# Reading the interface of a minibinder and a CpXC domain protein

The surface covered here belongs to a CpXC domain-containing protein from Galactobacillus timonensis. It runs from a largely hydrophobic patch between helices, past an exposed strand edge, onto a sheet bearing aromatic side chains. A 75-residue minibinder reaches across all three.

Target sequence: MEKVRNFEFVCPHCRKRGTMDEYPVIDVQQSPDLKERILDGSLFSYTCRFCGYTTLVAYDCLYVDEAAHLLIHLVEHGDDGTAGKEENRYSGFQLRRVRDPNELMEKILIFDAGLDDRAVELQKHLLIDQIHQQKPDLQIHALYFSPEDDGYQFAVLSDQGFEGSIPMERNLYKQICTQVLPELNDPVGNYPFINQGWAQLVFDGMDQVKE

Starting binder sequence: MRRALRDFRENLLEILAEAARRGSKVFDLETGEIVIEDTEKVRERAGTNSPYRRMLQQIERNPDFWRAYLARLRR

Predicted structure:
Amino acid sequence: MEKVRNFEFVCPHCRKRGTMDEYPVIDVQQSPDLKERILDGSLFSYTCRFCGYTTLVAYDCLYVDEAAHLLIHLVEHGDDGTAGKEENRYSGFQLRRVRDPNELMEKILIFDAGLDDRAVELQKHLLIDQIHQQKPDLQIHALYFSPEDDGYQFAVLSDQGFEGSIPMERNLYKQICTQVLPELNDPVGNYPFINQGWAQLVFDGMDQVKE
Amino acid sequence: MRRALRDFRENLLEILAEAARRGSKVFDLETGEIVIEDTEKVRERAGTNSPYRRMLQQIERNPDFWRAYLARLRR
């Protein structure tokens, strides 16, 4: 298990040098504080101490929650499938890949809520498609699952920032779980991407659906 | 095999309308449209530990952070 790695980082705004700690493995049971830093957005944020500029610094890491039987691999660059070479000790674990820290945070929130992220992604896809038909001037880039005190929501992000939220409809989620998920093939590879690209393939009837 | 997916795609608005009849705010029965609750109303009701409140605060404090993030999503 790799411990923290320290890197020199040049601020893209003022060009002064600083450092950033990177964590190639985040073990939830041994370091629950690192999980909290994922969820509050600070673990992958760099703030320049000279000019205050803040930026996202994504890097490859493995999120390990052994108690939940969950592994999430953040893969910033390319995906040649090598992330799928994991040890047999994680047999039976739920495996996922994500491309950025906000996707990592969202997957953690979804799995902590006891939800199936495939059903969440499929509901998002249905909503995004319908919103684009009803509101063609609104360019939605993402919906993010957000557990709130009054229920599950999707935060709506556009090219202008946050637009607001949409409730995650519970009955639609359950119907997807009971009527759609059983018809899907197991995800391909050890660390599948369950994202909007995957959801599009499901709705296009490509290799994600049983024949 | 694709029947369940086709059914959801074809019937989404009716499913949302039924949810709205049961009290969901996802859908406006009068306009037939999905409802996005605006940011200020969400801010007013979001709790102190809300992930939405945390992300909104980051946008407000660090607009360059979110501009870079949104640029990555467009690819």

All structures are predicted, and every binding outcome is computed from them, not measured. Each variant is compared with the working design, the best binder so far. Substitutions are always in the binder, and their contact partners are always in the target.

## The central loops and third helix

In D38S+R54Y, the original Asp38 grazes target Glu163 and Gly164, and Arg54 grazes Leu39 and Asp40. Is this variant worth pursuing? Not for predicted binding, which is about the same. Ser38 stays peripheral, while Tyr54 rests on target Gly41, Ser45 and Thr54. Hydrogen bonds lost elsewhere may offset that packing.

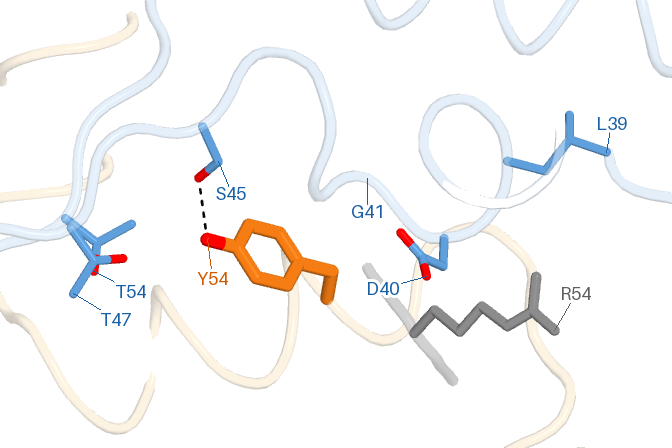
R54Y, with the old side chain gray, the new one orange, and target residues including Gly41, Ser45 and Thr54 blue. These views use one predicted model apiece and draw its polar contacts as dashes; the text follows the consensus of the predictions, so the two can differ.

Binder Lys25 brushes target Pro167, Thr39 hydrogen-bonds to the Phe162 and Glu163 backbone, and Ser50 bonds to Glu148. Would K25L+T39N+S50Y make the binder better? Probably not; it looks far worse. The pose shifts and none of the new residues makes firm contact, suggesting that the small hydroxyl side chains helped position the loops.

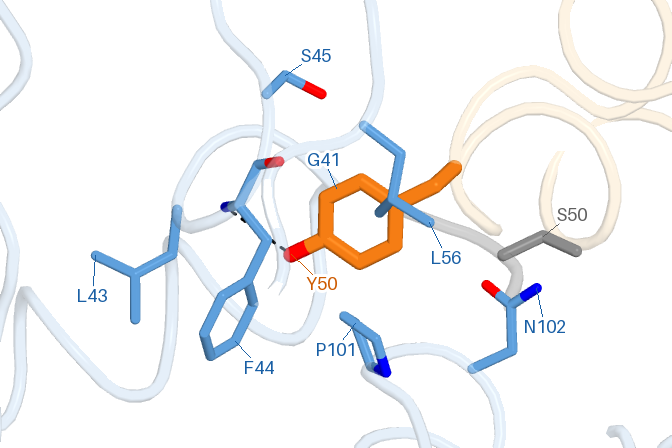
S50Y near target Asn102, with the old binder laid onto the new pose.

Binder Val26 lies against target Pro167, Leu56 against Phe162, and Arg72 loosely near Asp100. Is the binder worse after V26A+L56M+R72S? No, it is predicted to bind about the same. Ala26 and Met56 keep the same partners, so these hydrophobic contacts seem to tolerate modest changes of shape.

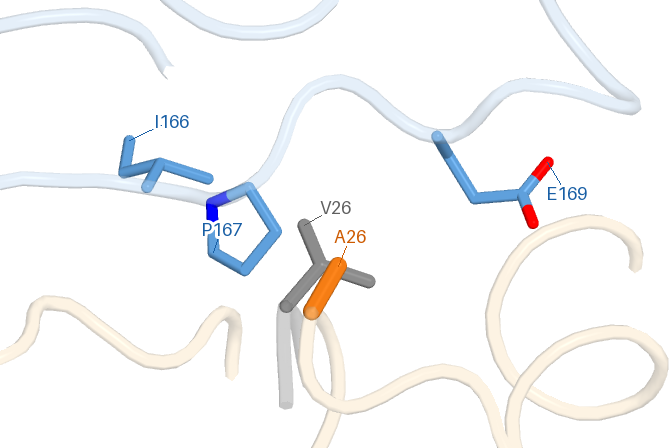
V26A beside target Ile166, Pro167 and Glu169.

## The helical patch and the sheet face

In the binder's first helix, Phe8 spreads over target Leu172, Gln175, Ile176, Gln179 and Val180, while Leu12 meets Leu126 and Gln130. Is binding impaired by F8V+L12I? Not at all; predicted binding is enhanced, and this becomes the working design.

Val8 keeps only Gln175, but Ile12 adds Leu172, and the backbone of binder Arg3 and Ala4 bonds to target Glu183. Removing the bulky ring may let the helix settle differently, though neither substitution is tested alone.

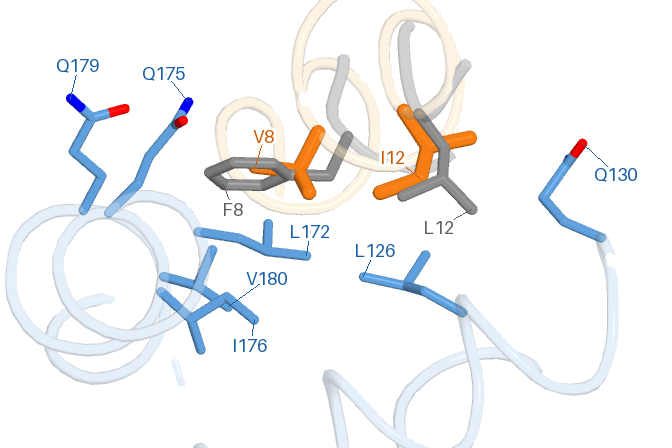
F8V+L12I among target Leu126, Gln130, Leu172 and Gln175.

Binder Met55 touches target Tyr144, Leu157 and Phe162, while Ala68 hardly reaches Asp100. True or false: M55F+A68L would favor binding? False; modelled binding is essentially unaffected. Leu68 gains target Thr55 and Leu56, but Phe55 retains only Leu157, so gain and loss may cancel.

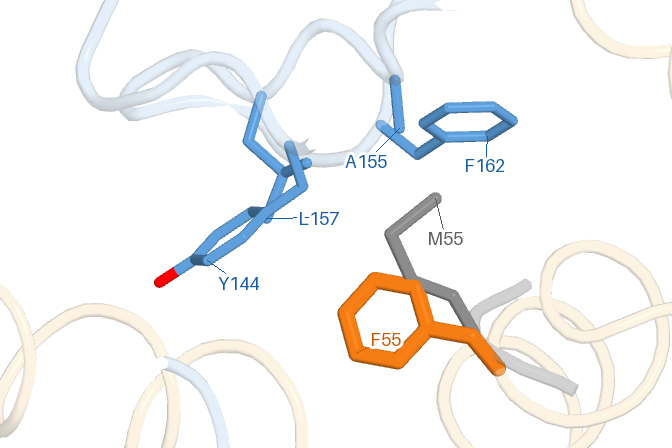
M55F beside target Tyr144, Leu157 and Phe162.

Binder Val26 rests on target Pro167, and Tyr52 nestles among Ser146, Glu148, Ala155 and Phe162, making several hydrogen bonds. Is V26K+Y52W worth pursuing? No, its predicted binding is far worse. Lys26 keeps Pro167, but Trp52 moves to a neighboring site lined by target Asn102, Met105, Glu106, Leu109 and Tyr144. Leaving the tyrosine's site may be costly, and the distant bonds to Glu183 also disappear.

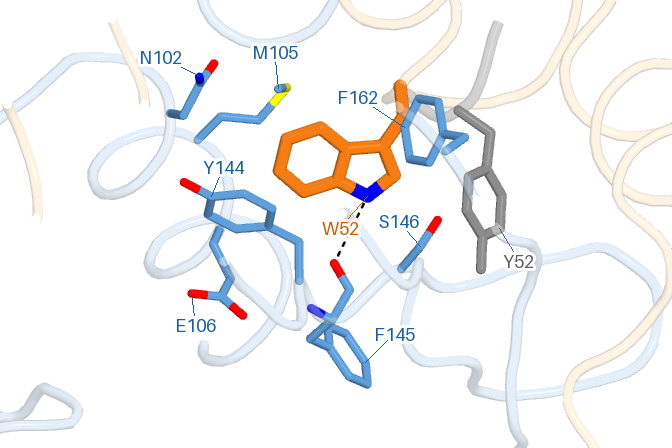
Y52W near target Met105, Tyr144 and Phe162, with the old binder laid onto the new pose.

Binder Arg2 leans on target Leu184 and Met206, and Ile12 on Leu126, Gln130 and Leu172. Would R2S+I12L make the binder better? Probably, yes, and both substitutions are carried forward. The restored Leu12 keeps the same partners, while Ser2 hydrogen-bonds to target Glu183. A short hydroxyl side chain suits that carboxylate, although its contribution is not isolated.

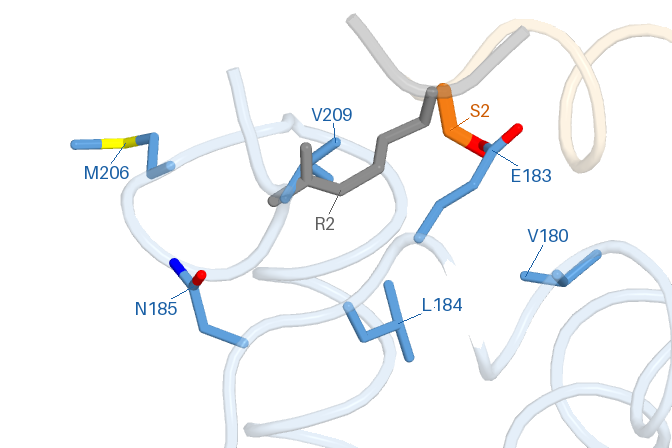
R2S near target Glu183, Leu184 and Met206.

Binder Asp38 skims target Glu163 and Gly164, while Tyr52 covers Ala155, Phe162 and Gly164. Is the binder worse after D38N+Y52W? Yes, it is predicted to bind worse. Asn38 remains marginal, and Trp52 again trades the tyrosine's site for the one around Met105, apparently a poor exchange here.

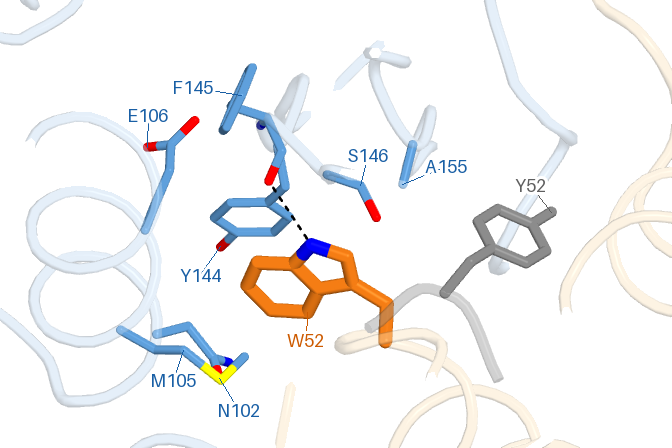
Y52W among target Asn102, Met105, Tyr144 and Ala155.

Binder Ser2 bonds to target Glu183, and Val42 lightly touches Gln153 and Ser165. Is binding impaired by S2N+V42D? Yes, in the prediction it is. Asp42 gains a hydrogen bond to Ser165, but Asn2 loses Glu183. The new bond may not repay that loss and the cost of bringing a charge against the strand.

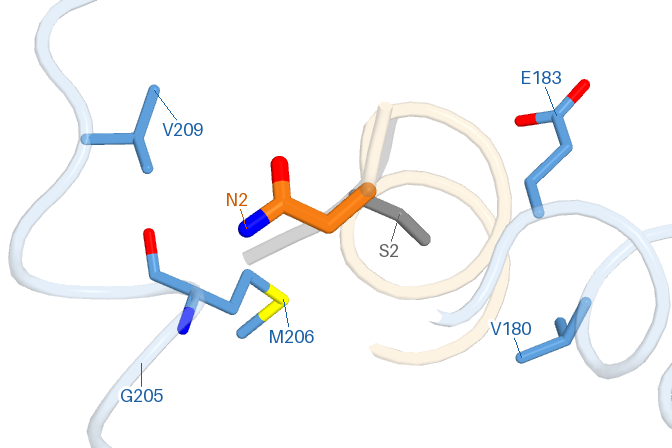
S2N near target Glu183 and Met206.

## The strand edge and its neighbors

Binder Val42 sits loosely by target Ser165, and Met55 contacts Tyr144 and Phe162. True or false: V42I+M55F would favor binding? False; it is expected to disfavor it. Ile42 meets Gly164 and Ser165, while Phe55 exchanges Tyr144 for Met105. The binder's long loop loses polar contacts with target Gln134 and Lys135, perhaps because the added bulk alters its seating.

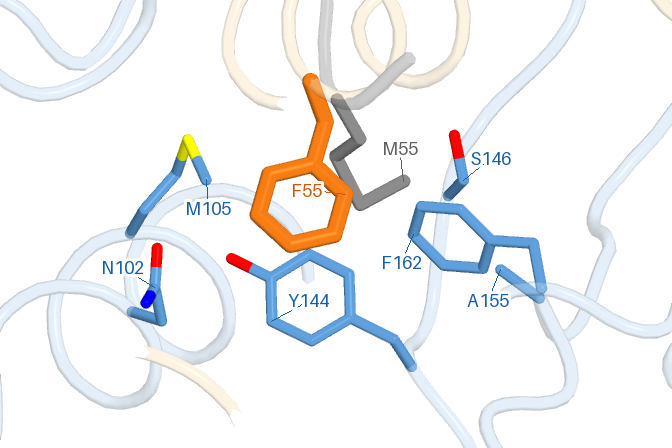
M55F among target Met105, Tyr144 and Phe162.

Binder Glu37 pairs backbone to backbone with target Ser165, and Gln58 bonds to the Asp40 backbone. Is E37N+Q58A worth pursuing? No, computed binding is worse. Asn37 keeps the pairing and adds another bond to Ser165, but Ala58 has no steady partner. Losing that polar tether, along with binder Thr39's bonds to the strand region, may outweigh the addition.

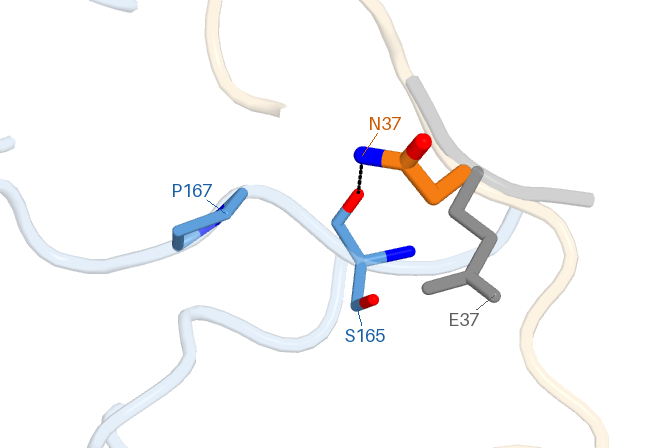
E37N beside target Ser165 and Pro167.

E37S+I59L changes the same Ser165-paired residue together with Ile59, which touches target Phe162. Would it make the binder better? Probably not; it looks worse. Ser37 preserves the backbone bond, whereas Leu59 leaves Phe162 and only grazes Leu157. Branching may matter here even when size stays constant.

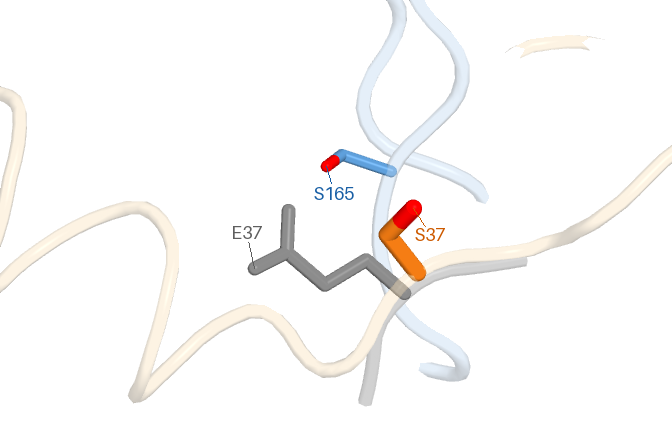
E37S beside target Ser165.

Binder Ile36 fits against target Lys135, Val156, Gly164 and Ile166; Arg45 forms a salt bridge with Asp150; Met55 contacts Tyr144 and Phe162. Is the binder worse after I36Y+R45N+M55T? Yes, predicted binding is far worse. The pose shifts, and all three replacements make only glancing contact. Two hydrophobic contacts and a charge pair vanish together, so their shares of the damage are unknown.

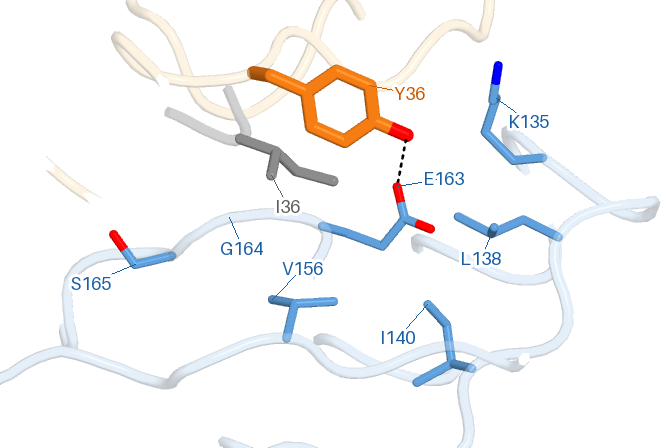
I36Y near target Leu138, Val156 and Glu163.

Binder Ala4 touches target Gln179 and Val180, Glu37 pairs with Ser165, and Tyr52 covers Ala155 and Phe162. Is binding impaired by A4M+E37P+Y52V? Yes, severely, in the model. Met4 reaches Glu183, but Pro37 and Val52 scarcely engage. Proline has no backbone NH to donate and valine lacks tyrosine's reach, which plausibly explains both losses.

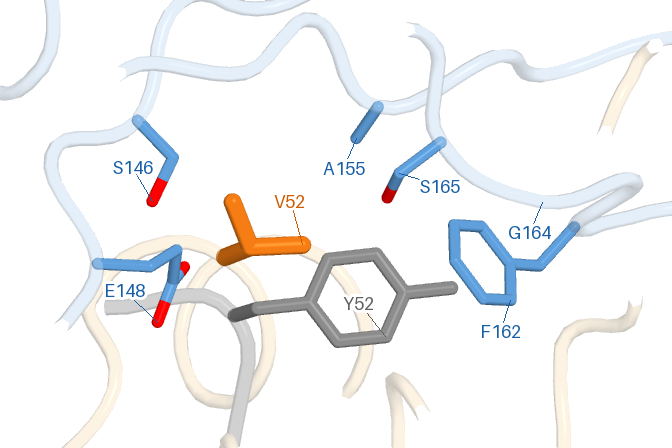
Y52V near target Ser146, Glu148, Ala155 and Phe162.

## The sheet face and its acidic rim

Binder Tyr52 and Met55 share target Phe162, with Met55 also touching Tyr144. True or false: Y52W+M55I would favor binding? False; predicted binding weakens. Trp52 turns toward Asn102 and Met105, and Ile55 finds no stable contact. Neither now covers Phe162, a likely cost.

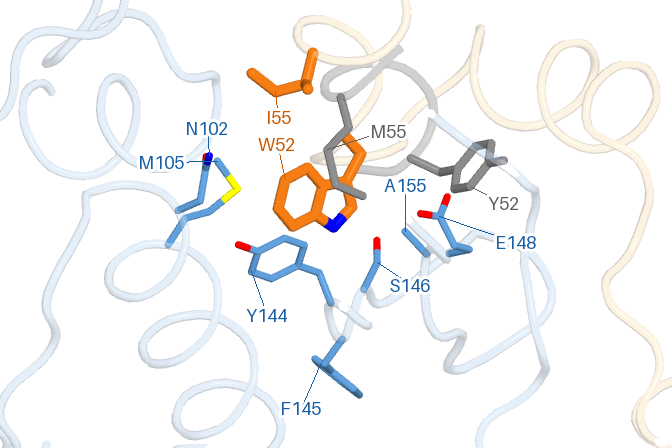
Y52W+M55I among target Asn102, Met105, Tyr144 and Ala155.

Binder Val26 touches target Pro167, and Arg72 now forms salt bridges with Glu76 and Asp100. Is V26N+R72G worth pursuing? No, it is predicted to bind worse. Asn26 keeps Pro167, but Gly72 loses both bridges and may loosen its helix. The earlier variant containing R72S was tolerated, perhaps because those bridges had not formed in that design.

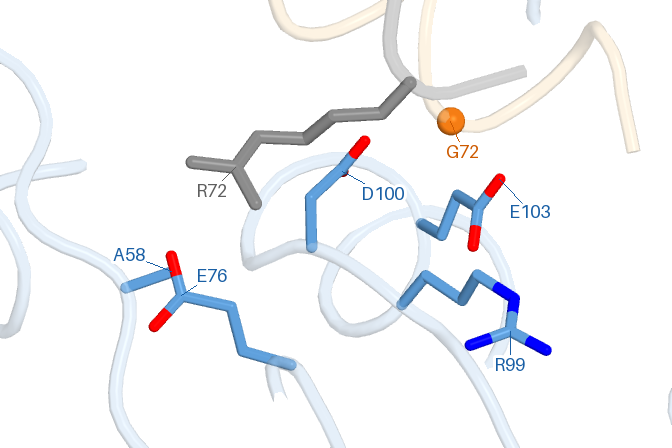
R72G near target Glu76, Asp100 and Glu103.

Binder Arg9 touches target Leu126, Ala46 has no steady partner, and Tyr52 covers Ala155, Phe162 and Gly164. Would R9Q+A46F+Y52W make the binder better? Probably, yes, and it becomes the working design.

The pose shifts, and Gln9 contacts Leu126 and Phe203. Trp52 occupies the site around Met105 and bonds to the Phe145 backbone, while Phe46 covers Glu148, Ala155, Phe162 and Ser165. Phe46 may fill the space that the other Trp52 variants vacated, though no variant separates these three substitutions.

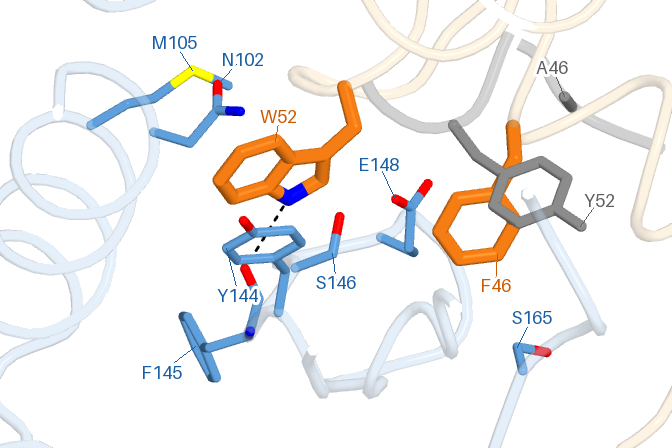
A46F+Y52W near target Met105, Tyr144, Glu148 and Ser165, with the old binder laid onto the new pose.

## The whole interface

This design is the overall best. It carries R2S+F8V+R9Q+A46F+Y52W, has a confidently modelled interface, and is predicted to bind far better than the start.

Final binder sequence: MSRALRDVQENLLEILAEAARRGSKVFDLETGEIVIEDTEKVRERFGTNSPWRRMLQQIERNPDFWRAYLARLRR

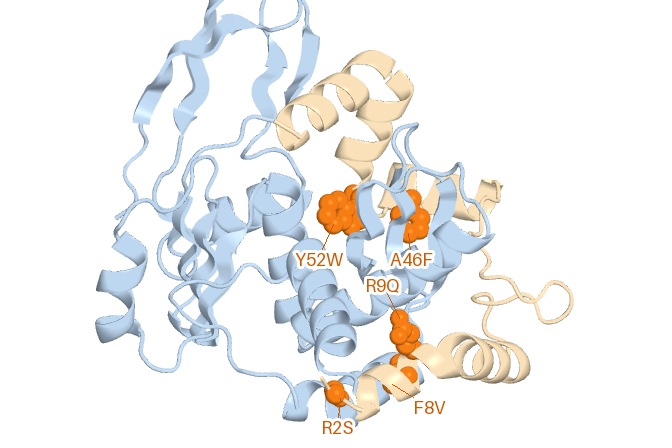
The final complex, with the target pale blue, the binder pale orange, and side chains that differ from the start as orange spheres.

On the target's helical patch, the predictions favor a small hydrogen-bonding residue at binder position 2, facing target Glu183, and leucines at 5 and 12 against the hydrophobic surface. Position 8 does not need a large ring.

Along the strand edge, they favor aliphatic packing from binder Ile34 and Ile36, a backbone at 37 free to pair with target Ser165, and Arg45 opposite target Asp150. On the sheet face, they favor Phe46 and Trp52 together, with a small polar Ser50 and a flexible Met55 nearby.

Since every substitution came with others, the cautions are inferences: avoid proline at 37, bulky rings at 36 or 50, and tryptophan at 52 unless another side chain covers target Ala155 and Phe162.